The target is a DUF2591 domain-containing protein from Caballeronia: MNVAQLSGAQLDYWVAKAEGLEAQVKHACGMDWCQVDVQYAGFIQYQPSENWHIAAPIMERQKYVVYPMPRVDGKLEWLAEAGLNPIFHGMFTDESPKVAICRLRVAEAFGHEVRE

The starting binder is a nanobody (VHH): QVQLVESGGGLVQPGGSLRLSCAASGFDSEIYDILAMGWFRQAPGQGLEAVAAITLRLGRTYYADSVKGRFTISRDNSKNTLYLQMNSLRAEDTAVYYCAAIVLVRGTPYTIEMYWGQGTLVTVSS

Co-folded model of the target and the binder:
Amino acid sequence: MNVAQLSGAQLDYWVAKAEGLEAQVKHACGMDWCQVDVQYAGFIQYQPSENWHIAAPIMERQKYVVYPMPRVDGKLEWLAEAGLNPIFHGMFTDESPKVAICRLRVAEAFGHEVRE
Amino acid sequence: QVQLVESGGGLVQPGGSLRLSCAASGFDSEIYDILAMGWFRQAPGQGLEAVAAITLRLGRTYYADSVKGRFTISRDNSKNTLYLQMNSLRAEDTAVYYCAAIVLVRGTPYTIEMYWGQGTLVTVSS
């Protein structure tokens, strides 16, 4: 599965794996949810791709460079670059900066493709 | 048609210098944004090694540990030609050197793609 195309619960799952968390994807209420196991609380929802409270600490700790570029349609495309080693393996984009950050985090841990 | 063309390779003695160039052409700005450019190398019987790169917006550079202090990556003001100044060359620098570009392509969806040149041979030998 190409990391550049991961989104939603699958992207969140692989971010959890990159962060060393025990994670699962559950289908509920017509959609998929990533959950992580937290000591003494059990599995809780985990959405780094939607939640700055999760994505921002990752960006800060990993020293990512995150910035927008204009799209032809007038919207913004956000890039995330690895701060210490930005070269070729460490650039990802999306309309959401949180998604770009998450894709970069997954690629740093596992490379440009994931699966099992 | 998009194209990366390397030049400047050749035979040089240990301790010598070479300057590699890479000209980028055909990257229509309505379709493409070049985000970074860099150099990879492949020695005989070896895998591909990242050598150096530069990001275009911020000008941030990366160097492999094996070349730090000896090689310098740069780009001209037009930002369509990439250079690699190679000083204090050693026999282990012998390889085919490839120019590469990381490019945002405005398709549906937007993608990041890597484009490669044909390579230029550098031989460091007594």

The site spans target strands carrying Y67, M69, R71, L79, E81 and M91 to T93, together with loop residues V72 and A82 to F88. The binder's CDR1 lies against target M69, L79 and M91, while CDR2 reaches from target Y67 to the loop around P86. CDR3 covers target R71 and M91 to T93, and framework residue F40 meets target F88.

Numbering is sequential along each chain and follows no antibody scheme. All structures and binding effects here are model predictions, not experimental findings.

## Mutant 1

What's the verdict on I102→K?

Prediction: Favourable, with improved binding. In CDR3, isoleucine only grazes target M91. Lysine rests against target I87 and M91 and hydrogen-bonds to the backbone of P86 and I87. Its hydrocarbon stem probably suits these nonpolar side chains while its amine reaches backbone carbonyls. This mutant becomes the parent sequence.

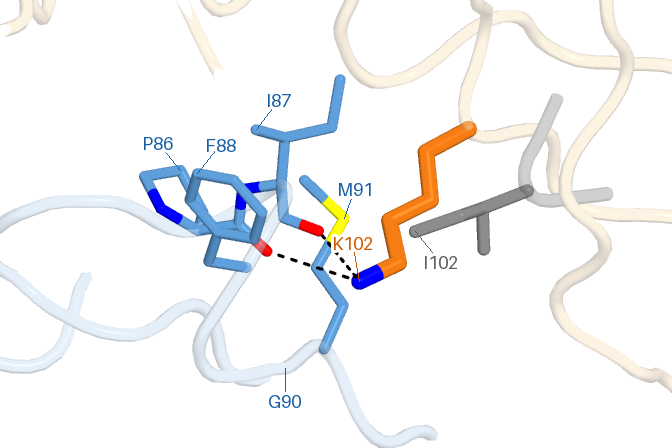
I102→K beside target P86, I87 and M91, with the old side chain gray, the new one orange and target residues blue. Dashes in these pictures mark polar contacts in a single prediction; some don't hold up in repeat predictions, and the text doesn't count them.

## Mutant 2

Tighter or looser binding after M37→L/R57→L/Y62→N/I112→W?

Prediction: Looser. In CDR3, I112 sits against target M91, F92 and T93, whereas tryptophan only brushes A4 and F92, perhaps being too bulky to settle. In CDR2, L57 keeps target Y67 but loses arginine's hydrogen bond to the P68 backbone, and binder position 62 trades target N85 for P86. CDR1 position 37 stays peripheral. The parent sequence stands.

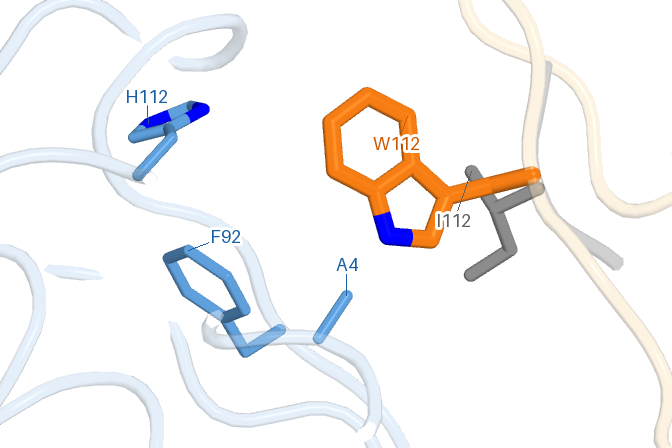
I112→W with target A4, F92 and H112, the old binder overlaid on the new pose.

## Mutant 3

Does D33→R/A36→F/R57→G/Y62→M favour or disfavour binding?

Prediction: It strongly disfavours binding. In the parent sequence, binder D33, R57 and Y62 touch target M69, Y67 and N85 respectively, and binder A36 grazes M91. The mutations reverse a charge and add bulk in CDR1 while removing a charge and a ring from CDR2. No reliable bound structure emerges, so the cause is unresolved.

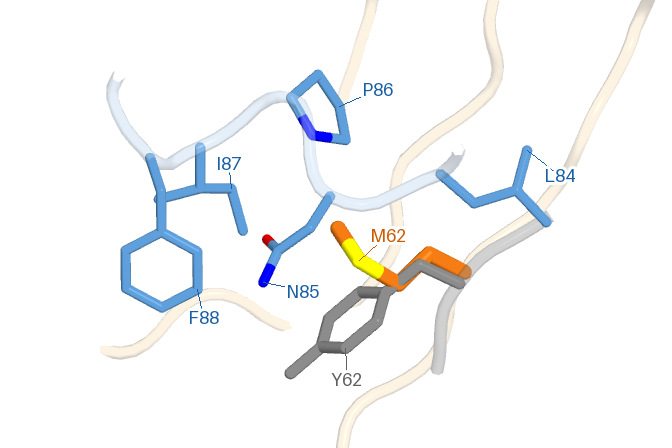
Y62→M beside target loop residues L84 to F88.

## Mutant 4

Suppose we introduce E30→N/D33→N/G38→H/R57→N. What happens to binding?

Prediction: Binding decreases sharply. In CDR1 of the parent sequence, D33 meets target M69, while E30 and G38 skim target V72 and I87. Binder R57 bonds to the target P68 backbone. Histidine may not fit in glycine's space, but the mutant's placement is too uncertain to tell.

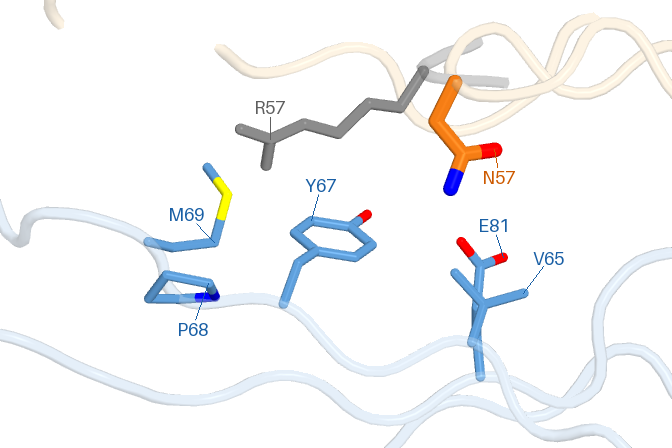
R57→N near target Y67, P68 and M69.

## Mutant 5

What's the verdict on K102→I/R106→L/Y110→N/M114→Y?

Prediction: Unfavourable, with weaker binding. These CDR3 mutations remove hydrogen bonds to the target backbone: from K102 to P86 and I87, from R106 to P70, and from Y110 to V72. Binder I102 still touches target I87 and M91, L106 meets target R71, and N110 bonds to target E77. Binder position 114 leaves target I87 for target H112. The new contacts apparently fail to make up for the old.

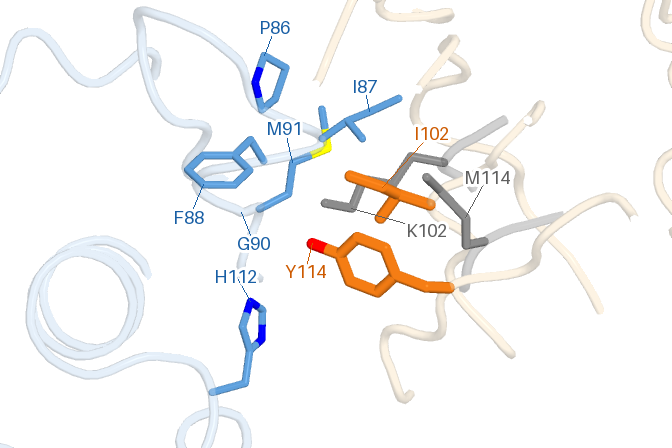
K102→I/M114→Y with target P86, I87, M91 and H112.

## Mutant 6

Tighter or looser binding after R60→W?

Prediction: Much looser. In CDR2, R60 lies against target V65 and G83 and hydrogen-bonds to the backbone of A82 and G83. The tryptophan mutant has no dependable placement. A broad, rigid ring plausibly fits poorly where flexible arginine can follow the edge of the loop.

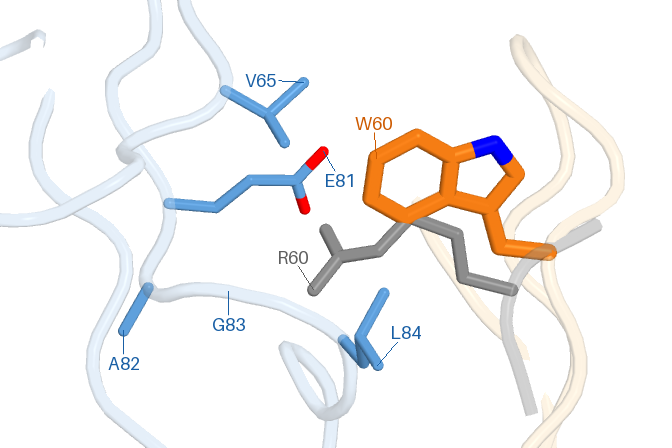
R60→W near target V65, E81, A82 and G83.

## Mutant 7

Does T55→S/R57→G/I112→L/M114→L favour or disfavour binding?

Prediction: It strongly favours binding. In CDR2, position 55 exchanges contact with target P86 for a hydrogen bond to E81, a natural partner for serine's hydroxyl. G57 gives up the bond to target P68 and hardly reaches Y67, but binder L58 now lies against that ring. Binder A36 and A53 settle on target P86, with A53 leaving I87, while binder R60 loosens its hold on V65 and G83.

In CDR3, L112 keeps target F92 and T93 but drops M91, and L114 adds target F88 to methionine's contact with I87. Smaller CDR2 residues may let their neighbours sit closer, though no single mutation can be credited. This mutant, still carrying K102, becomes the parent sequence.

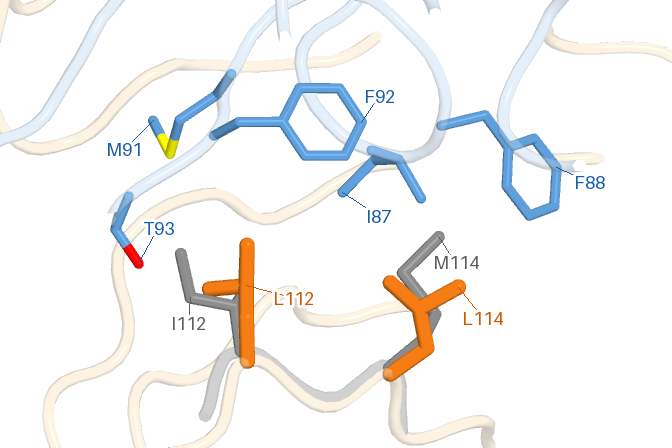
I112→L/M114→L with target I87, F88, F92 and T93, the old binder overlaid on the new pose.

## Mutant 8

What happens to binding if we introduce L35→H/A36→G/A53→L/R106→A?

Prediction: Binding falls steeply. In the parent sequence, L35 of CDR1 occupies a nonpolar patch formed by target M69, L79 and M91. Both alanines touch target P86, and R106 touches target V72. Polar histidine may suit the patch poorly, and resizing the alanines could spoil their fit, but there is no trustworthy complex to inspect.

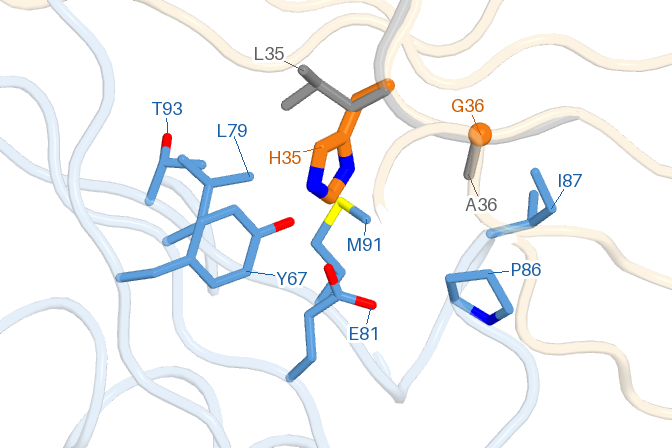
L35→H/A36→G near target L79, P86 and M91.

## Mutant 9

What's the verdict on L35→I/I54→Y/L58→V/K102→F?

Prediction: Very unfavourable, with far weaker binding. Phenylalanine cannot reproduce K102's hydrogen bonds to the backbone of target P86, I87 and M91. Valine shortens the side chain covering target V65, Y67 and E81. Isoleucine reshapes the residue on the target M69 patch, and tyrosine enlarges one that only skims P86. The new contacts are too uncertain to assign blame.

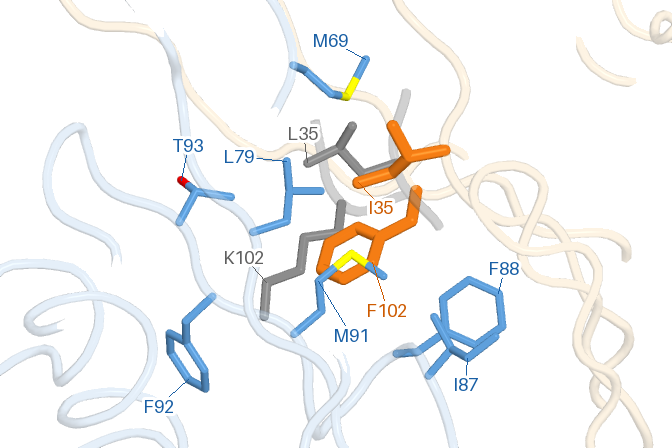
L35→I/K102→F near target M69, L79, I87 and M91.

## Mutant 10

Tighter or looser binding after G57→N/K102→F/Y110→N/L114→E?

Prediction: Far looser. The binder loses K102's amine and the Y110 ring that lies against target R71. Glutamate brings a charge to where L114 meets nonpolar target I87 and F88, probably a poor match. Binder G57 has only slight contact with target Y67 to lose. No convincing bound arrangement is available to separate these effects.

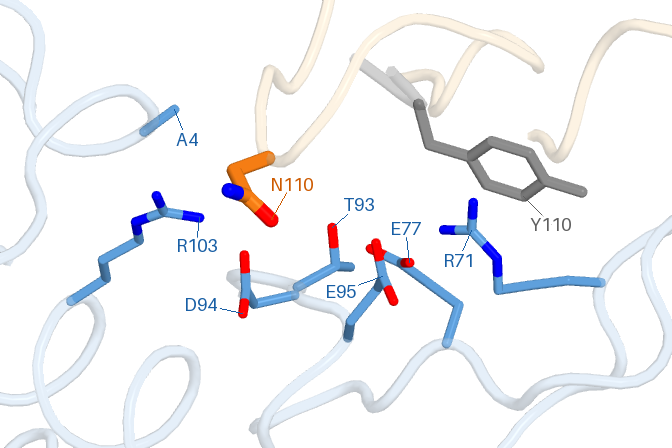
Y110→N near target R71, E77 and T93.

## Mutant 11

Does L35→I/Y110→G/L112→G/L114→T favour or disfavour binding?

Prediction: It heavily disfavours binding. Binder I35 retains target M69, L79 and M91, but G112 lets go of target F92 and T93, and T114 of target I87 and F88. G110 replaces tyrosine's contacts at target R71 and V72 with a bond from its own backbone to T93. The binder shifts, and its D33 forms a salt bridge with target R71. The lost CDR3 packing likely outweighs such gains.

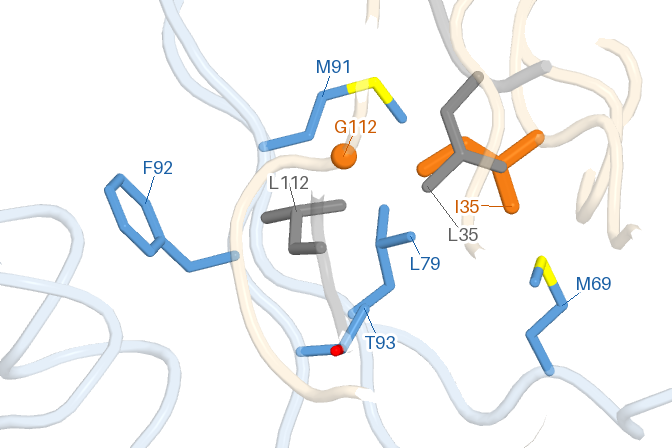
L35→I/L112→G with target M69, L79, F92 and T93.

## Mutant 12

Suppose we make D33→P/L35→F/M37→V/K102→I. What happens to binding?

Prediction: Binding drops greatly. Proline constrains CDR1 where D33 meets target M69, phenylalanine may crowd the patch under binder L35, and isoleucine lacks K102's hydrogen-bonding tip. Binder M37 only brushes target I87 beforehand. With no reliable placement for the mutant, these remain possible causes.

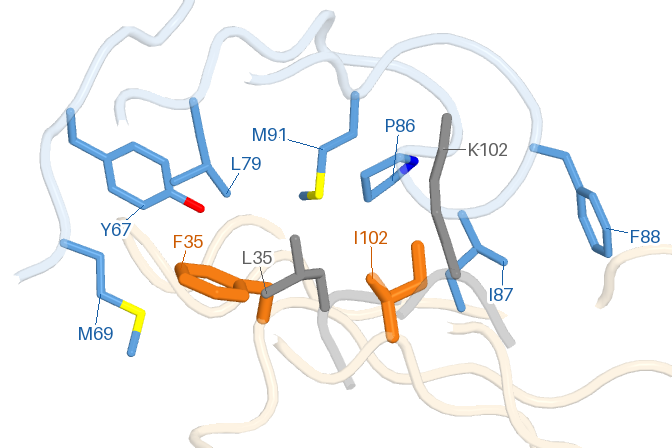
L35→F/K102→I near target M69, L79, I87 and M91.

## Mutant 13

What's the verdict on Y110→N alone?

Prediction: Strongly unfavourable, with much weaker binding. Tyrosine lies against target R71 and bonds to the V72 backbone. Asparagine still touches target R71 and forms hydrogen bonds with M69, P70 and E77, while binder G107 and T108 gain contact with target V72. Elsewhere, binder D33, L58 and Y62 lose target M69, Y67 and G83 respectively. The ring may help seat the whole binder, which new local bonds cannot guarantee.

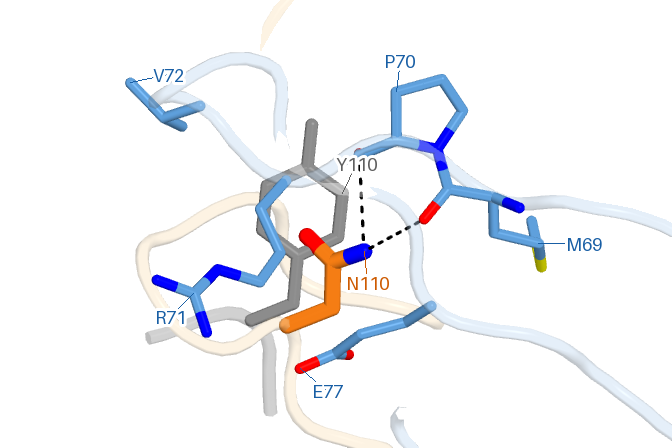
Y110→N with target M69 to V72 and E77, the old binder overlaid on the new pose.

## Mutant 14

Tighter or looser binding after S55→T/L58→R/R60→G/Y110→R?

Prediction: Looser. T55 touches target E81, P86 and M91 but lacks serine's hydrogen bond. R58 keeps target V65 and Y67 but loses E81, and G60 gives up already faint contacts. R110 forms salt bridges with target E77 and D94 yet approaches the target's positive R71 and R103, so repulsion may offset the attraction. Binder L112 also loses target F92 and T93.

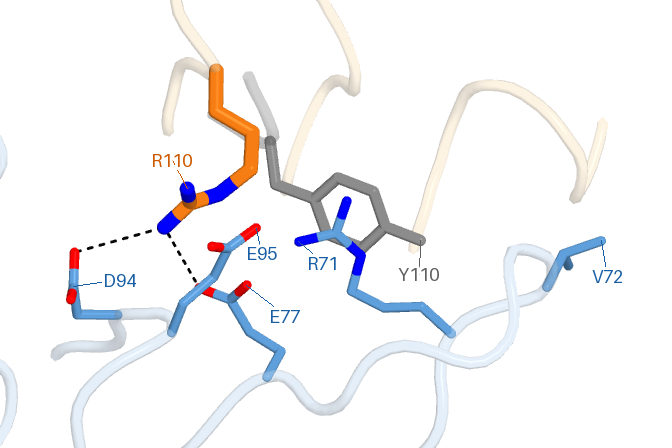
Y110→R among target R71, E77 and D94.

## Mutant 15

Does L58→Q favour or disfavour binding?

Prediction: It strongly disfavours binding. This CDR2 leucine rests on target V65, Y67 and E81. Glutamine is similar in size but polar, which suggests that nonpolar packing against the valine and aromatic ring matters. Its own contacts cannot be reliably modelled.

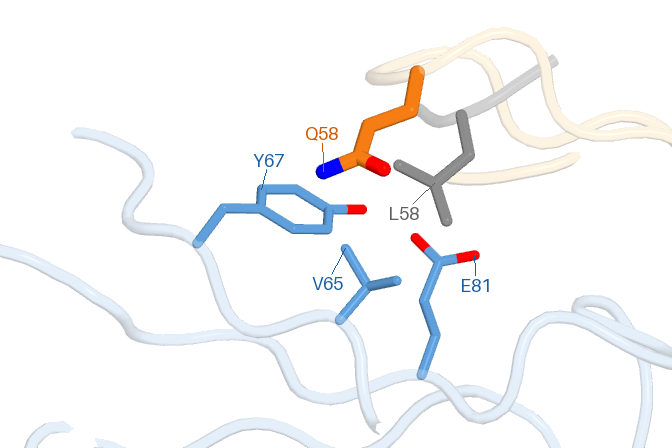
L58→Q beside target V65, Y67 and E81.

## Mutant 16

What happens to binding if we introduce L104→F?

Prediction: Binding decreases substantially. In CDR3, phenylalanine keeps leucine's contacts with target M69 and E77 and adds R71, while binder L112 loses target F92. The ring might nudge the loop, but these small contact changes do not explain so large an effect.

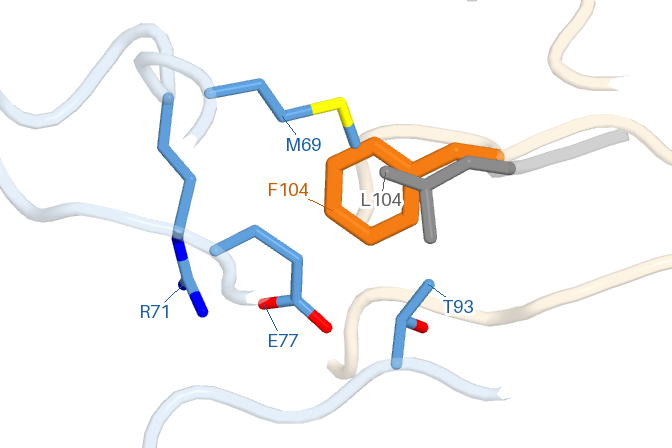
L104→F with target M69, R71 and E77.

## Mutant 17

What's the verdict on L35→I/S55→N/L58→A/K102→A?

Prediction: Very unfavourable, with far weaker binding. Binder I35 keeps leucine's partners, and N55 bonds to target Y67 as well as E81. However, A58 no longer holds the target, and A102 touches target F88 without lysine's backbone bonds. These truncations are plausible causes, despite a new salt bridge from binder R60 to target E81.

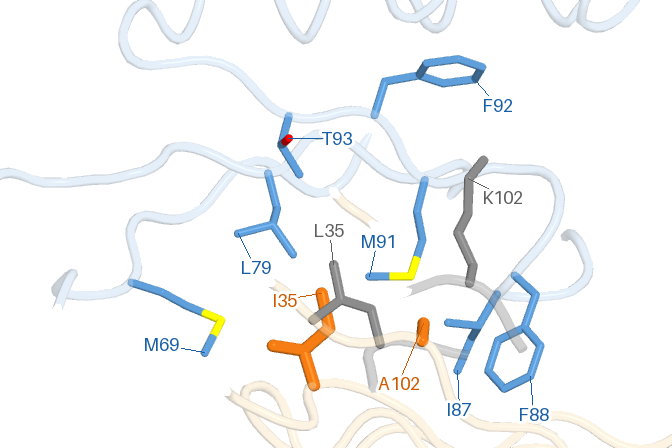
L35→I/K102→A with target M69, L79, F88 and M91.

## The resulting design

The best design is mutant 7, which carries T55→S/R57→G/I102→K/I112→L/M114→L relative to the start: QVQLVESGGGLVQPGGSLRLSCAASGFDSEIYDILAMGWFRQAPGQGLEAVAAISLGLGRTYYADSVKGRFTISRDNSKNTLYLQMNSLRAEDTAVYYCAAKVLVRGTPYTLELYWGQGTLVTVSS

It is predicted to bind far better than the starting nanobody, with moderate confidence in the modelled interface.

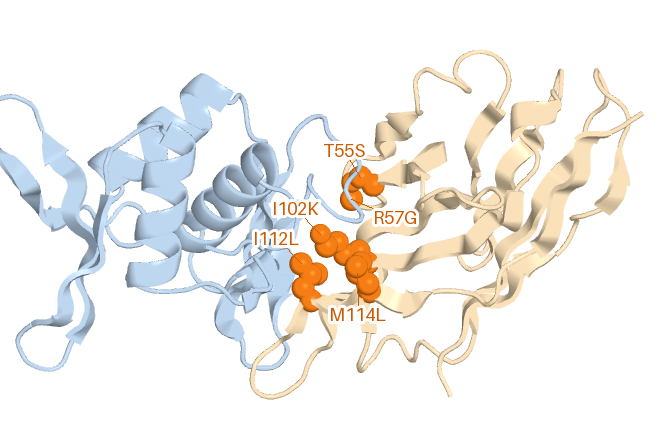
The final complex, with the target pale blue, the binder pale orange and side chains that differ from the start as orange spheres.

What does this target want from a binder? The predictions favour medium-sized nonpolar side chains across the site: binder L35 on target M69, L79 and M91; L58 on target V65 and Y67; L104 on target M69; L112 on target F92 and T93; and L114 on target I87 and F88. They also favour side chains that both pack and bond to the target backbone, namely lysine at 102 beside target P86 and I87, and tyrosine at 110 beside target R71 and V72. Single mutations support the choices at binder positions 58, 102, 104 and 110. The others rest on combined mutations, as do serine at 55, facing target E81, and glycine at 57.

The predictions argue against large rings at binder positions 60 and 104, glutamine at 58 and asparagine at 110. Less directly, they discourage trimming 112 and 114 until they lose contact, and gaining local hydrogen bonds or salt bridges at the expense of packing elsewhere.